# Side-chain changes in a minibinder against a DUF2867 protein

The starting design was a helical minibinder of 94 residues, modelled against a DUF2867 domain-containing protein from Actinomycetota.

Target sequence: MPAIVQEREVPAHITAAGAMDRPDYVDLFTVVAGQAPGRSPEEWARTALSGAGVGGQILWRIVLGLRLEPSPDAIGGWTIGDRTPTWIRLEADSWLLRAHVVFSLDDERLSVATIIRYERPFAALVWSLASVVHRRAMPYLLSRAVAKLSEGSER

Starting binder sequence: NLIAALENADFENREETKEFLRKQGEKLGVSEEAVEKGLEIVDKFFDAETEEEIEEAEEAEEEAFEEYGGSIANKLFFFLLAYFRFTYLLKRRQ

The two are predicted to dock like this:
Amino acid sequence: MPAIVQEREVPAHITAAGAMDRPDYVDLFTVVAGQAPGRSPEEWARTALSGAGVGGQILWRIVLGLRLEPSPDAIGGWTIGDRTPTWIRLEADSWLLRAHVVFSLDDERLSVATIIRYERPFAALVWSLASVVHRRAMPYLLSRAVAKLSEGSER
Amino acid sequence: NLIAALENADFENREETKEFLRKQGEKLGVSEEAVEKGLEIVDKFFDAETEEEIEEAEEAEEEAFEEYGGSIANKLFFFLLAYFRFTYLLKRRQ
Repeated sequence: MPAIVQEREVPAHITAAGAMDRPDYVDLFTVVAGQAPGRSPEEWARTALSGAGVGGQILWRIVLGLRLEPSPDAIGGWTIGDRTPTWIRLEADSWLLRAHVVFSLDDERLSVATIIRYERPFAALVWSLASVVHRRAMPYLLSRAVAKLSEGSER
Repeated sequence: NLIAALENADFENREETKEFLRKQGEKLGVSEEAVEKGLEIVDKFFDAETEEEIEEAEEAEEEAFEEYGGSIANKLFFFLLAYFRFTYLLKRRQ
């Protein structure tokens, strides 16, 4: 069973990778990734987001209103803001808020930070509702991603 | 409130899950057709034993949302269905 832990504090290097000025909300989920060695942050992001399905569509496009546009420079419609060998930042915004998601590899751990800035007062209420689903979805998506990437691993 | 109701919901039992969602749909003013479709989708997730069957349930969920997801009430109902789906599938992976 993959151990998915929601962390209360976000390491400084992940905060820096998030590149968001004055965030209003941050969370972090970490999973042991040693069963899927050699996978890039981009592979983790693509695999995790592929499991979102209708639930992700409802959360991101409908509830949050995020503009997610498929393109070669996007994953699941999330714009790739920057990447390095050890992390990737995904970005999206709506009329209510801006959202950044960072997939970060540190040794045998994958950490995924969700970083939100409210652009309108109403955004806090909307995010408080959306985050209920988000906190169930993220562990599911990460658990699924570990299984899928482990199955495809070479020796 | 809605958040408290979700936190108190027990998604382990199929009948209790369906009754919870039916009651929430009634409170939201969701049509009987949309509620019944959502409950069919709950049954598909509980019945699924293979990854292929899970994918079929997810496809049914998407089709139902495309057909019934136009109103605010129905959008909220499908938000609850998504919460059920992620919670249920996460538990099955534990």

All structures and binding outcomes described here came from computation, and none was tested by experiment.

The binder laid its helix 5 across a largely helical face of the target. Near the start of that helix, Lys75 and Phe79 met a hydrophobic patch that included target Ile58, Ile62, Leu129 and Val133. In the middle, binder Tyr83 and Phe86 lay against target Val133 and Arg136, with Phe86 also reaching Ala52, Gly55, Ala137 and Tyr140. Toward the end, binder Leu89, Leu90 and Arg93 gathered around target Tyr140. Helix 4 flanked this strip, covering target Val54 with Glu61, Glu62 and Phe65. Each mutant was compared with its parent, the best design up to that point.

## The Val54 patch and the length of helix 5

E62D lowered computed binding. Binder Glu62 had rested against target Val54, whereas the shorter aspartate formed a hydrogen bond to that residue's backbone. Binder Phe65 also lost target Ile62, and Phe79 traded target Leu129 for Leu59. The new hydrogen bond probably did not repay the lost nonpolar contact.

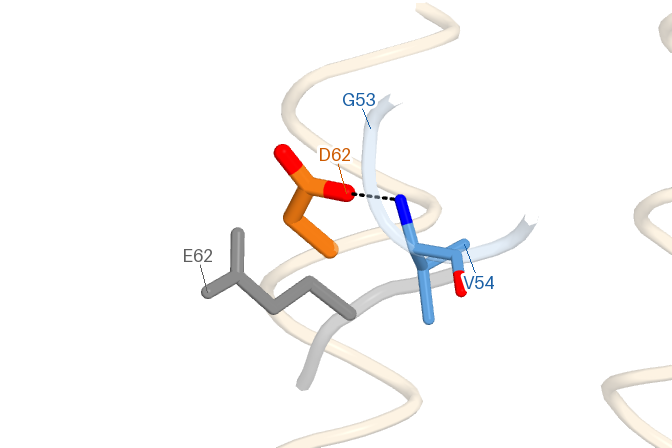
E62D beside target Gly53 and Val54, with the old side chain in gray, the new one in orange and target residues in blue. Only one of the repeated predictions is pictured each time, with dashes for its possible hydrogen bonds; the text counts only contacts that most of the models share.

R93L left predicted binding essentially unchanged, and the parent was retained. Leucine touched target Tyr140, Ser143 and Arg144 just as arginine had, suggesting that the aliphatic stem of binder Arg93 mattered more than its charge.

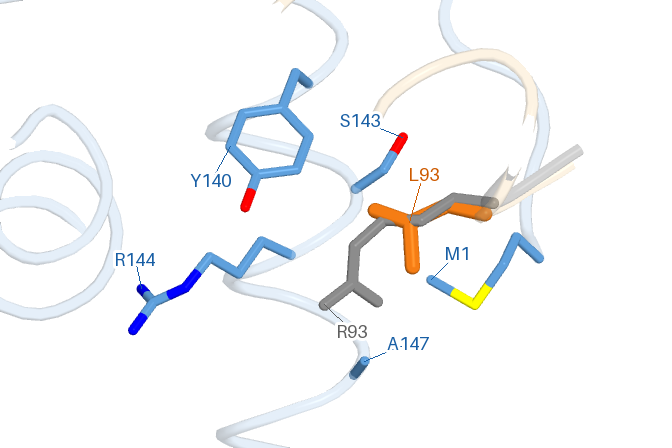
R93L with target Met1, Tyr140, Ser143, Arg144 and Ala147.

The double mutant F79W/R93Q was expected to be a weaker binder. Gln93 preserved the contacts of arginine, but Trp79 left target Ile58 and Val63 and lay against Leu129, Ala130, Val132 and Val133. Binder Arg85 and Phe86 both lost their hold on target Ala52. The indole may have been too bulky to sit between the target helices, although the two changes were not separated.

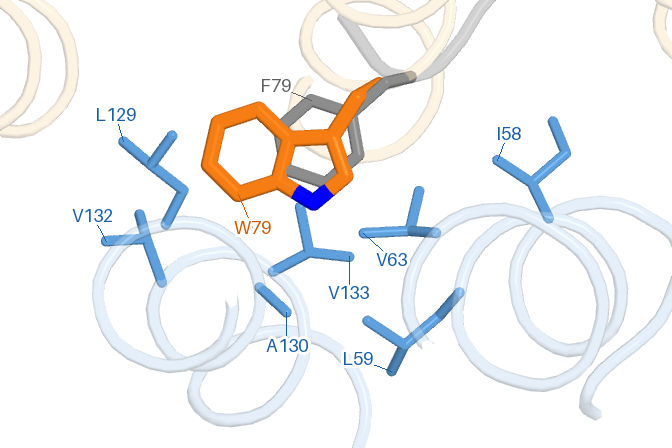
F79W among target Ile58, Leu59, Val63, Leu129, Ala130, Val132 and Val133.

Y83N with T87D also gave a predicted loss. Asn83 hydrogen-bonded to target Arg136, and Asp87 formed a salt bridge with it where threonine had only grazed it. However, asparagine no longer reached target Val132 as tyrosine had, and binder Phe65 lost target Ile62. Polar pairs on an exposed arginine must compete with water and may have been a poor exchange for an aromatic ring.

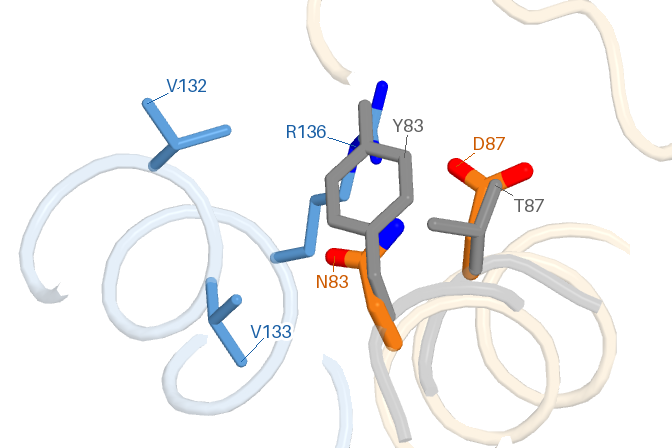
Y83N and T87D near target Val132, Val133 and Arg136.

With L90I, computed binding fell sharply. Both isomers contacted target Pro139 and Tyr140, and the only contact lost was the distant one between binder Phe65 and target Ile62, so the contacts did not explain the size of the drop. One possibility is that β-branched isoleucine fitted this helical position poorly.

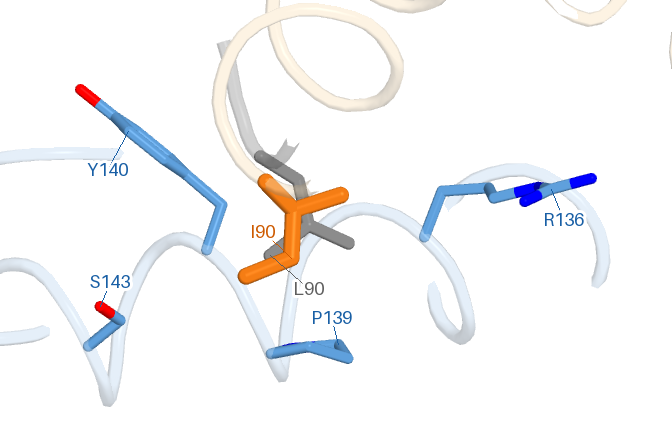
L90I facing target Arg136, Pro139, Tyr140 and Ser143.

F65V was neutral for predicted binding and was not carried forward. Valine kept target Val54 and Ile58 but fell short of Ile62, while binder Phe79 lost target Ile58. A smaller hydrophobic group appeared sufficient at this position on helix 4.

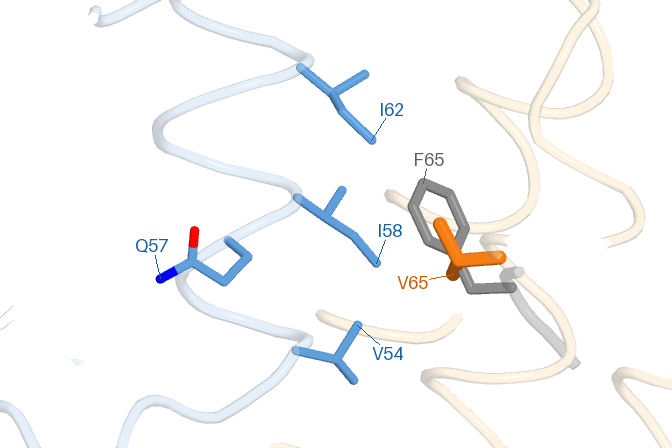
F65V with target Val54, Gln57, Ile58 and Ile62.

## The middle of helix 5 and its helix 4 flank

Combining E61F with F86L produced a large predicted loss, and the mutant could not be placed reliably on the target. In the parent, binder Glu61 had touched target Val54, and Phe86 had bridged the helix bearing target Gly55 and the one bearing Ala137. Those small residues leave room for a ring that leucine might not fill, but the new phenylalanine at 61 could also have been responsible.

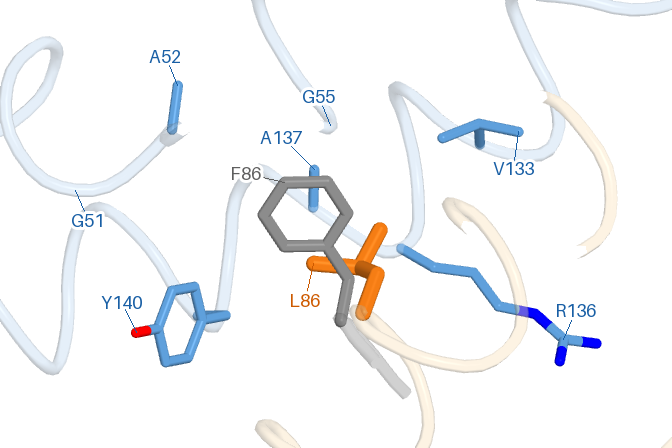
F86L amid target Gly51, Ala52, Gly55, Val133, Arg136, Ala137 and Tyr140.

R85Y together with F86L likewise sent computed binding far down, leaving no trustworthy model of the complex. This pair removed both the Phe86 ring and the arginine that had hydrogen-bonded to the backbone of target Ala52. The recurrence of F86L pointed toward a need for phenylalanine, though that change was never examined alone.

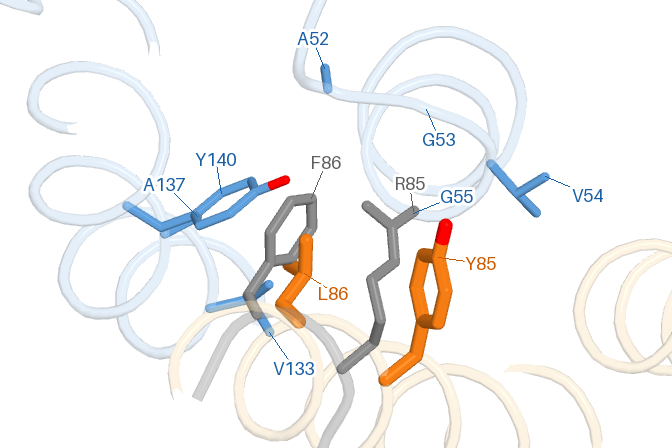
F86L and R85Y with target Ala52, Gly53, Val54, Gly55, Val133, Ala137 and Tyr140.

The single mutant E58I was expected to be a much weaker binder, and its placement was uncertain. Binder Glu58 had made only marginal contact with target Tyr140, which hardly accounted for the result. Replacing a carboxylate with a β-branched hydrophobe may have disturbed helix 4 or removed a potential partner for the tyrosine hydroxyl.

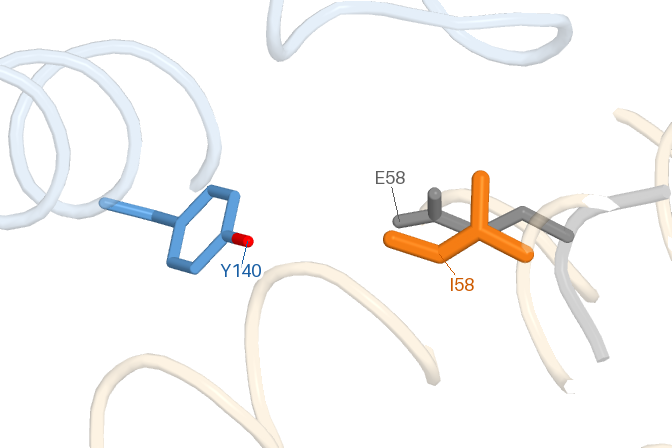
E58I next to target Tyr140.

For Y83L with T87Y, the predicted loss was again large, and no dependable binding geometry emerged. Binder Tyr83 had covered target Val132, Val133 and Arg136, while Thr87 had sat at the edge of Arg136. Leucine may have covered too little, or the new tyrosine may have crowded the arginine.

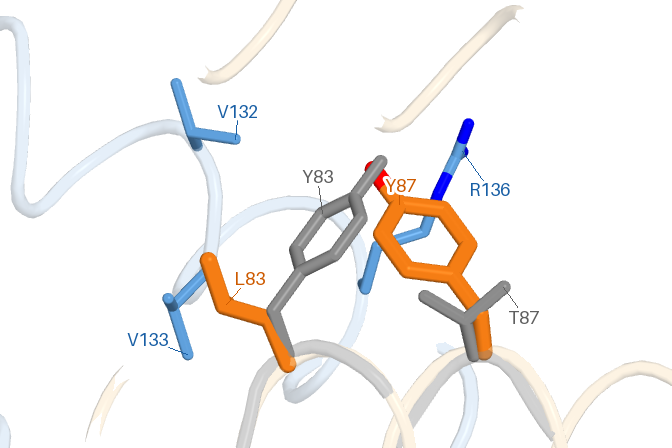
Y83L and T87Y, overlaid on the parent's pose, with target Val132, Val133 and Arg136.

## The two ends of helix 5

Computed binding went down with L2M and R93F together. Binder position 2 made no consistent target contact as either leucine or methionine. Phe93 kept target Tyr140 but gave up Ser143 and Arg144, suggesting that a rigid ring could not follow the path of the arginine stem.

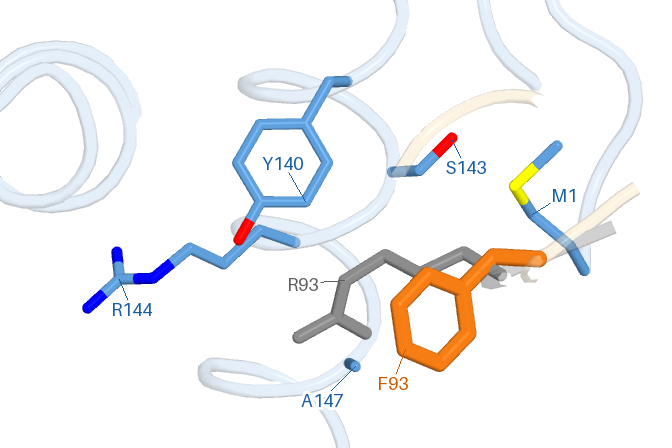
R93F with target Met1, Tyr140, Ser143, Arg144 and Ala147.

L90Y gave a predicted gain and became the new parent. Tyrosine retained leucine's contacts with target Pro139 and Tyr140, extended to Ser143 and Ile4, and hydrogen-bonded to the backbone of target Ala3 and Ile4. Binder Gln94 also bonded to the Ala3 backbone, while Phe86 lost target Ala52. A long ring with a polar tip seemed well suited to spanning the gap between the target's helix and its N-terminal strand.

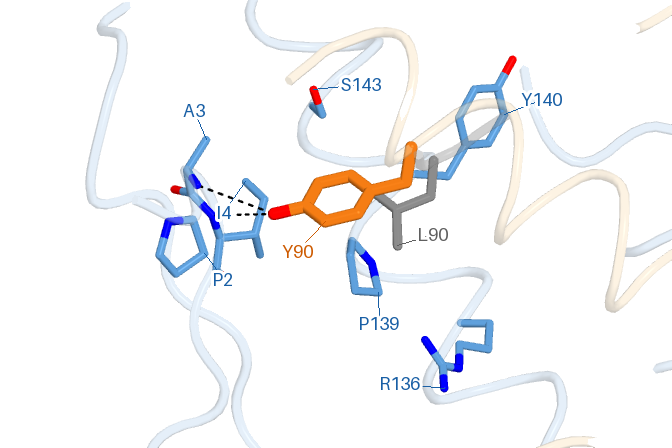
L90Y with target Pro2, Ala3, Ile4, Arg136, Pro139, Tyr140 and Ser143.

On this parent, K75Q made no appreciable difference to computed binding and was set aside. Glutamine lay against target Ile62 as lysine had, although binder Phe79 lost target Leu129. The contact apparently did not require a positive charge.

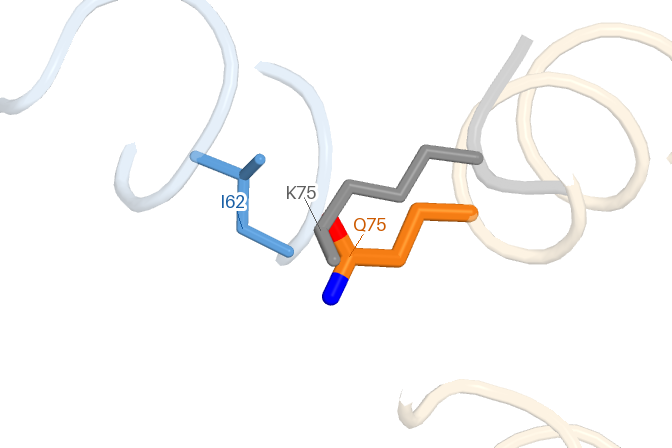
K75Q beside target Ile62.

R93F, now alone on the Tyr90 parent, caused a steep predicted loss. Arginine had rested on target Ser143 and Arg144, whereas phenylalanine found no lasting contact. Binder Tyr90 also stopped packing against target Ile4, and Gln94 lost its bond to target Ala3. The ring thus appeared to unsettle its neighbors as well as forfeit its own site.

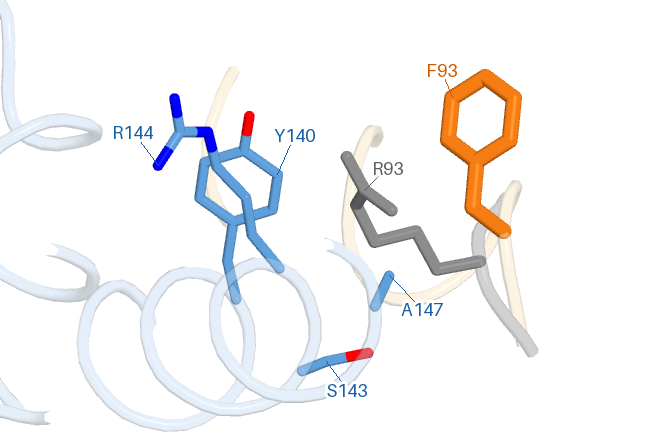
R93F near target Tyr140, Ser143, Arg144 and Ala147.

## Around target Tyr140, Ile58 and Lys148

Computed binding went up with R85K and L89V, and both changes were carried forward. Lys85 lay against target Tyr140 in place of arginine's hydrogen bond to the Ala52 backbone, while Val89 maintained leucine's contact with Tyr140. Target Arg136 gained hydrogen bonds from binder Thr87 and the Glu7 backbone. Binder Gln94 switched from target Ala3 to Pro2, and binder Ile3 and Phe79 lost target Val132 and Leu129, respectively. The smaller pair may have let helix 5 settle more favorably, but neither change could be credited alone.

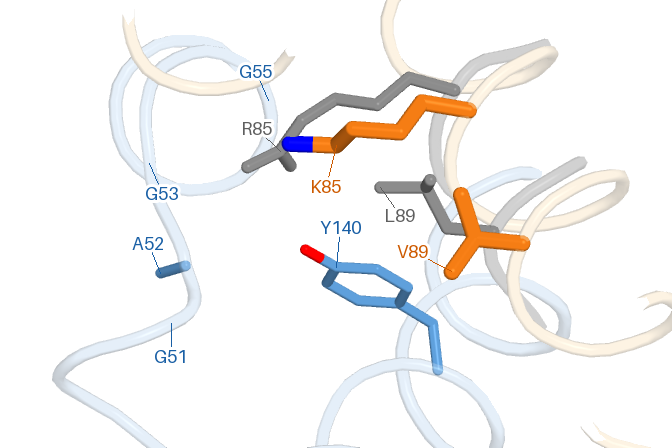
R85K and L89V with target Gly51, Ala52, Gly53, Gly55 and Tyr140.

The K75Q/F79M mutant was expected to be a stronger binder and replaced the parent. Gln75 kept the contact with target Ile62. Met79 retained target Ile58, Leu59 and Val133 but released Val63, and binder Phe65 gained target Gln57. Because K75Q had been neutral earlier, flexible methionine fitting among the target's branched side chains was the likelier cause, although it was not isolated.

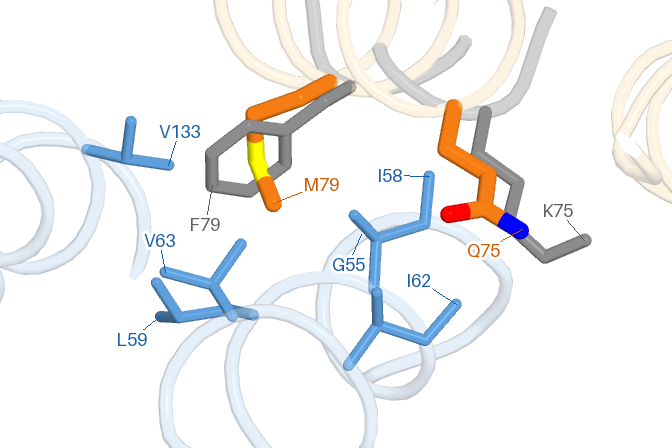
F79M and K75Q with target Gly55, Ile58, Leu59, Ile62, Val63 and Val133.

E55G with K85N brought a large predicted loss, with no credible docked structure. The parent's Glu55 had formed a salt bridge with target Lys148, and its Lys85 had leaned on target Tyr140. Glycine cannot make that bridge and tends to destabilize helices, while asparagine lacks lysine's long stem, so either change could have contributed.

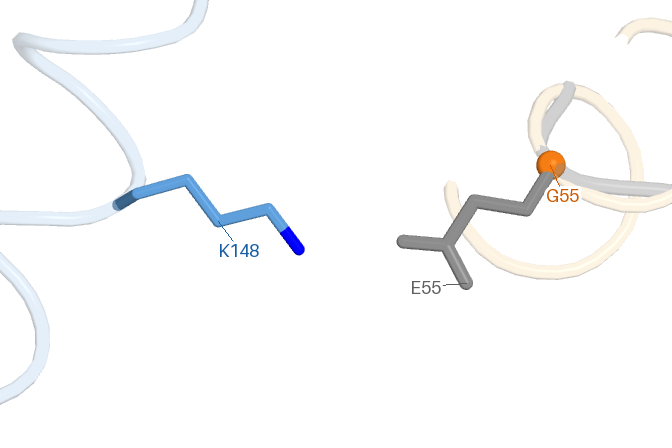
E55G, overlaid on the parent's pose, with target Lys148.

## The resulting interface

The best design carried K75Q, F79M, R85K, L89V and L90Y. Its interface was modelled with confidence, and it was expected to be a much stronger binder than the starting design.

Final binder sequence: NLIAALENADFENREETKEFLRKQGEKLGVSEEAVEKGLEIVDKFFDAETEEEIEEAEEAEEEAFEEYGGSIANQLFFMLLAYFKFTYVYKRRQ

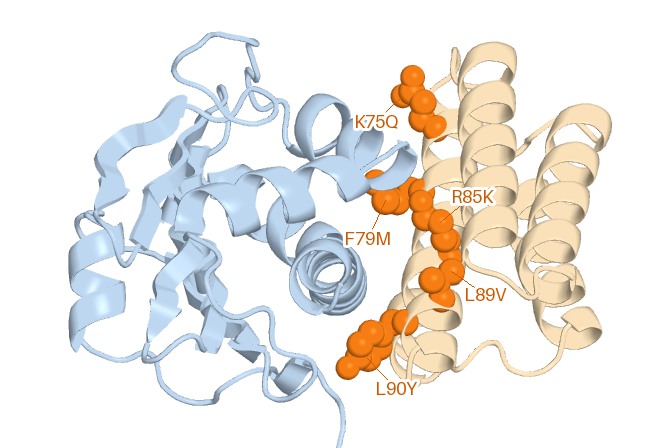
The final complex, with the target in pale blue, the binder in pale orange and side chains that differ from the start as orange spheres.

The predictions favored a largely hydrophobic face on binder helix 5, with polar contacts at its margins. The clearest preference was for tyrosine at binder position 90, packing on target Pro139 and Tyr140 while bonding to the N-terminal backbone. Evidence from paired changes supported keeping Phe86 over target Gly55 and Ala137, Tyr83 and a small Thr87 beside target Arg136, and Lys85 and Val89 against target Tyr140. It also favored a flexible hydrophobe at 79 among target Ile58, Leu59 and Val133. Position 93 suited a non-aromatic chain able to lie along target Ser143 and Arg144, while 65 accepted a smaller hydrophobe and 75 a neutral glutamine.

On helix 4, the models favored retaining the glutamates, with Glu55 pairing with target Lys148, Glu58 hydrogen-bonding to target Tyr140 in the final complex, and Glu62 covering target Val54. They disfavored isoleucine at 58 or 90, aspartate at 62 and phenylalanine at 93. Less certainly, they argued against tryptophan at 79 and against giving up the rings at 83 and 86, even where new polar contacts were gained.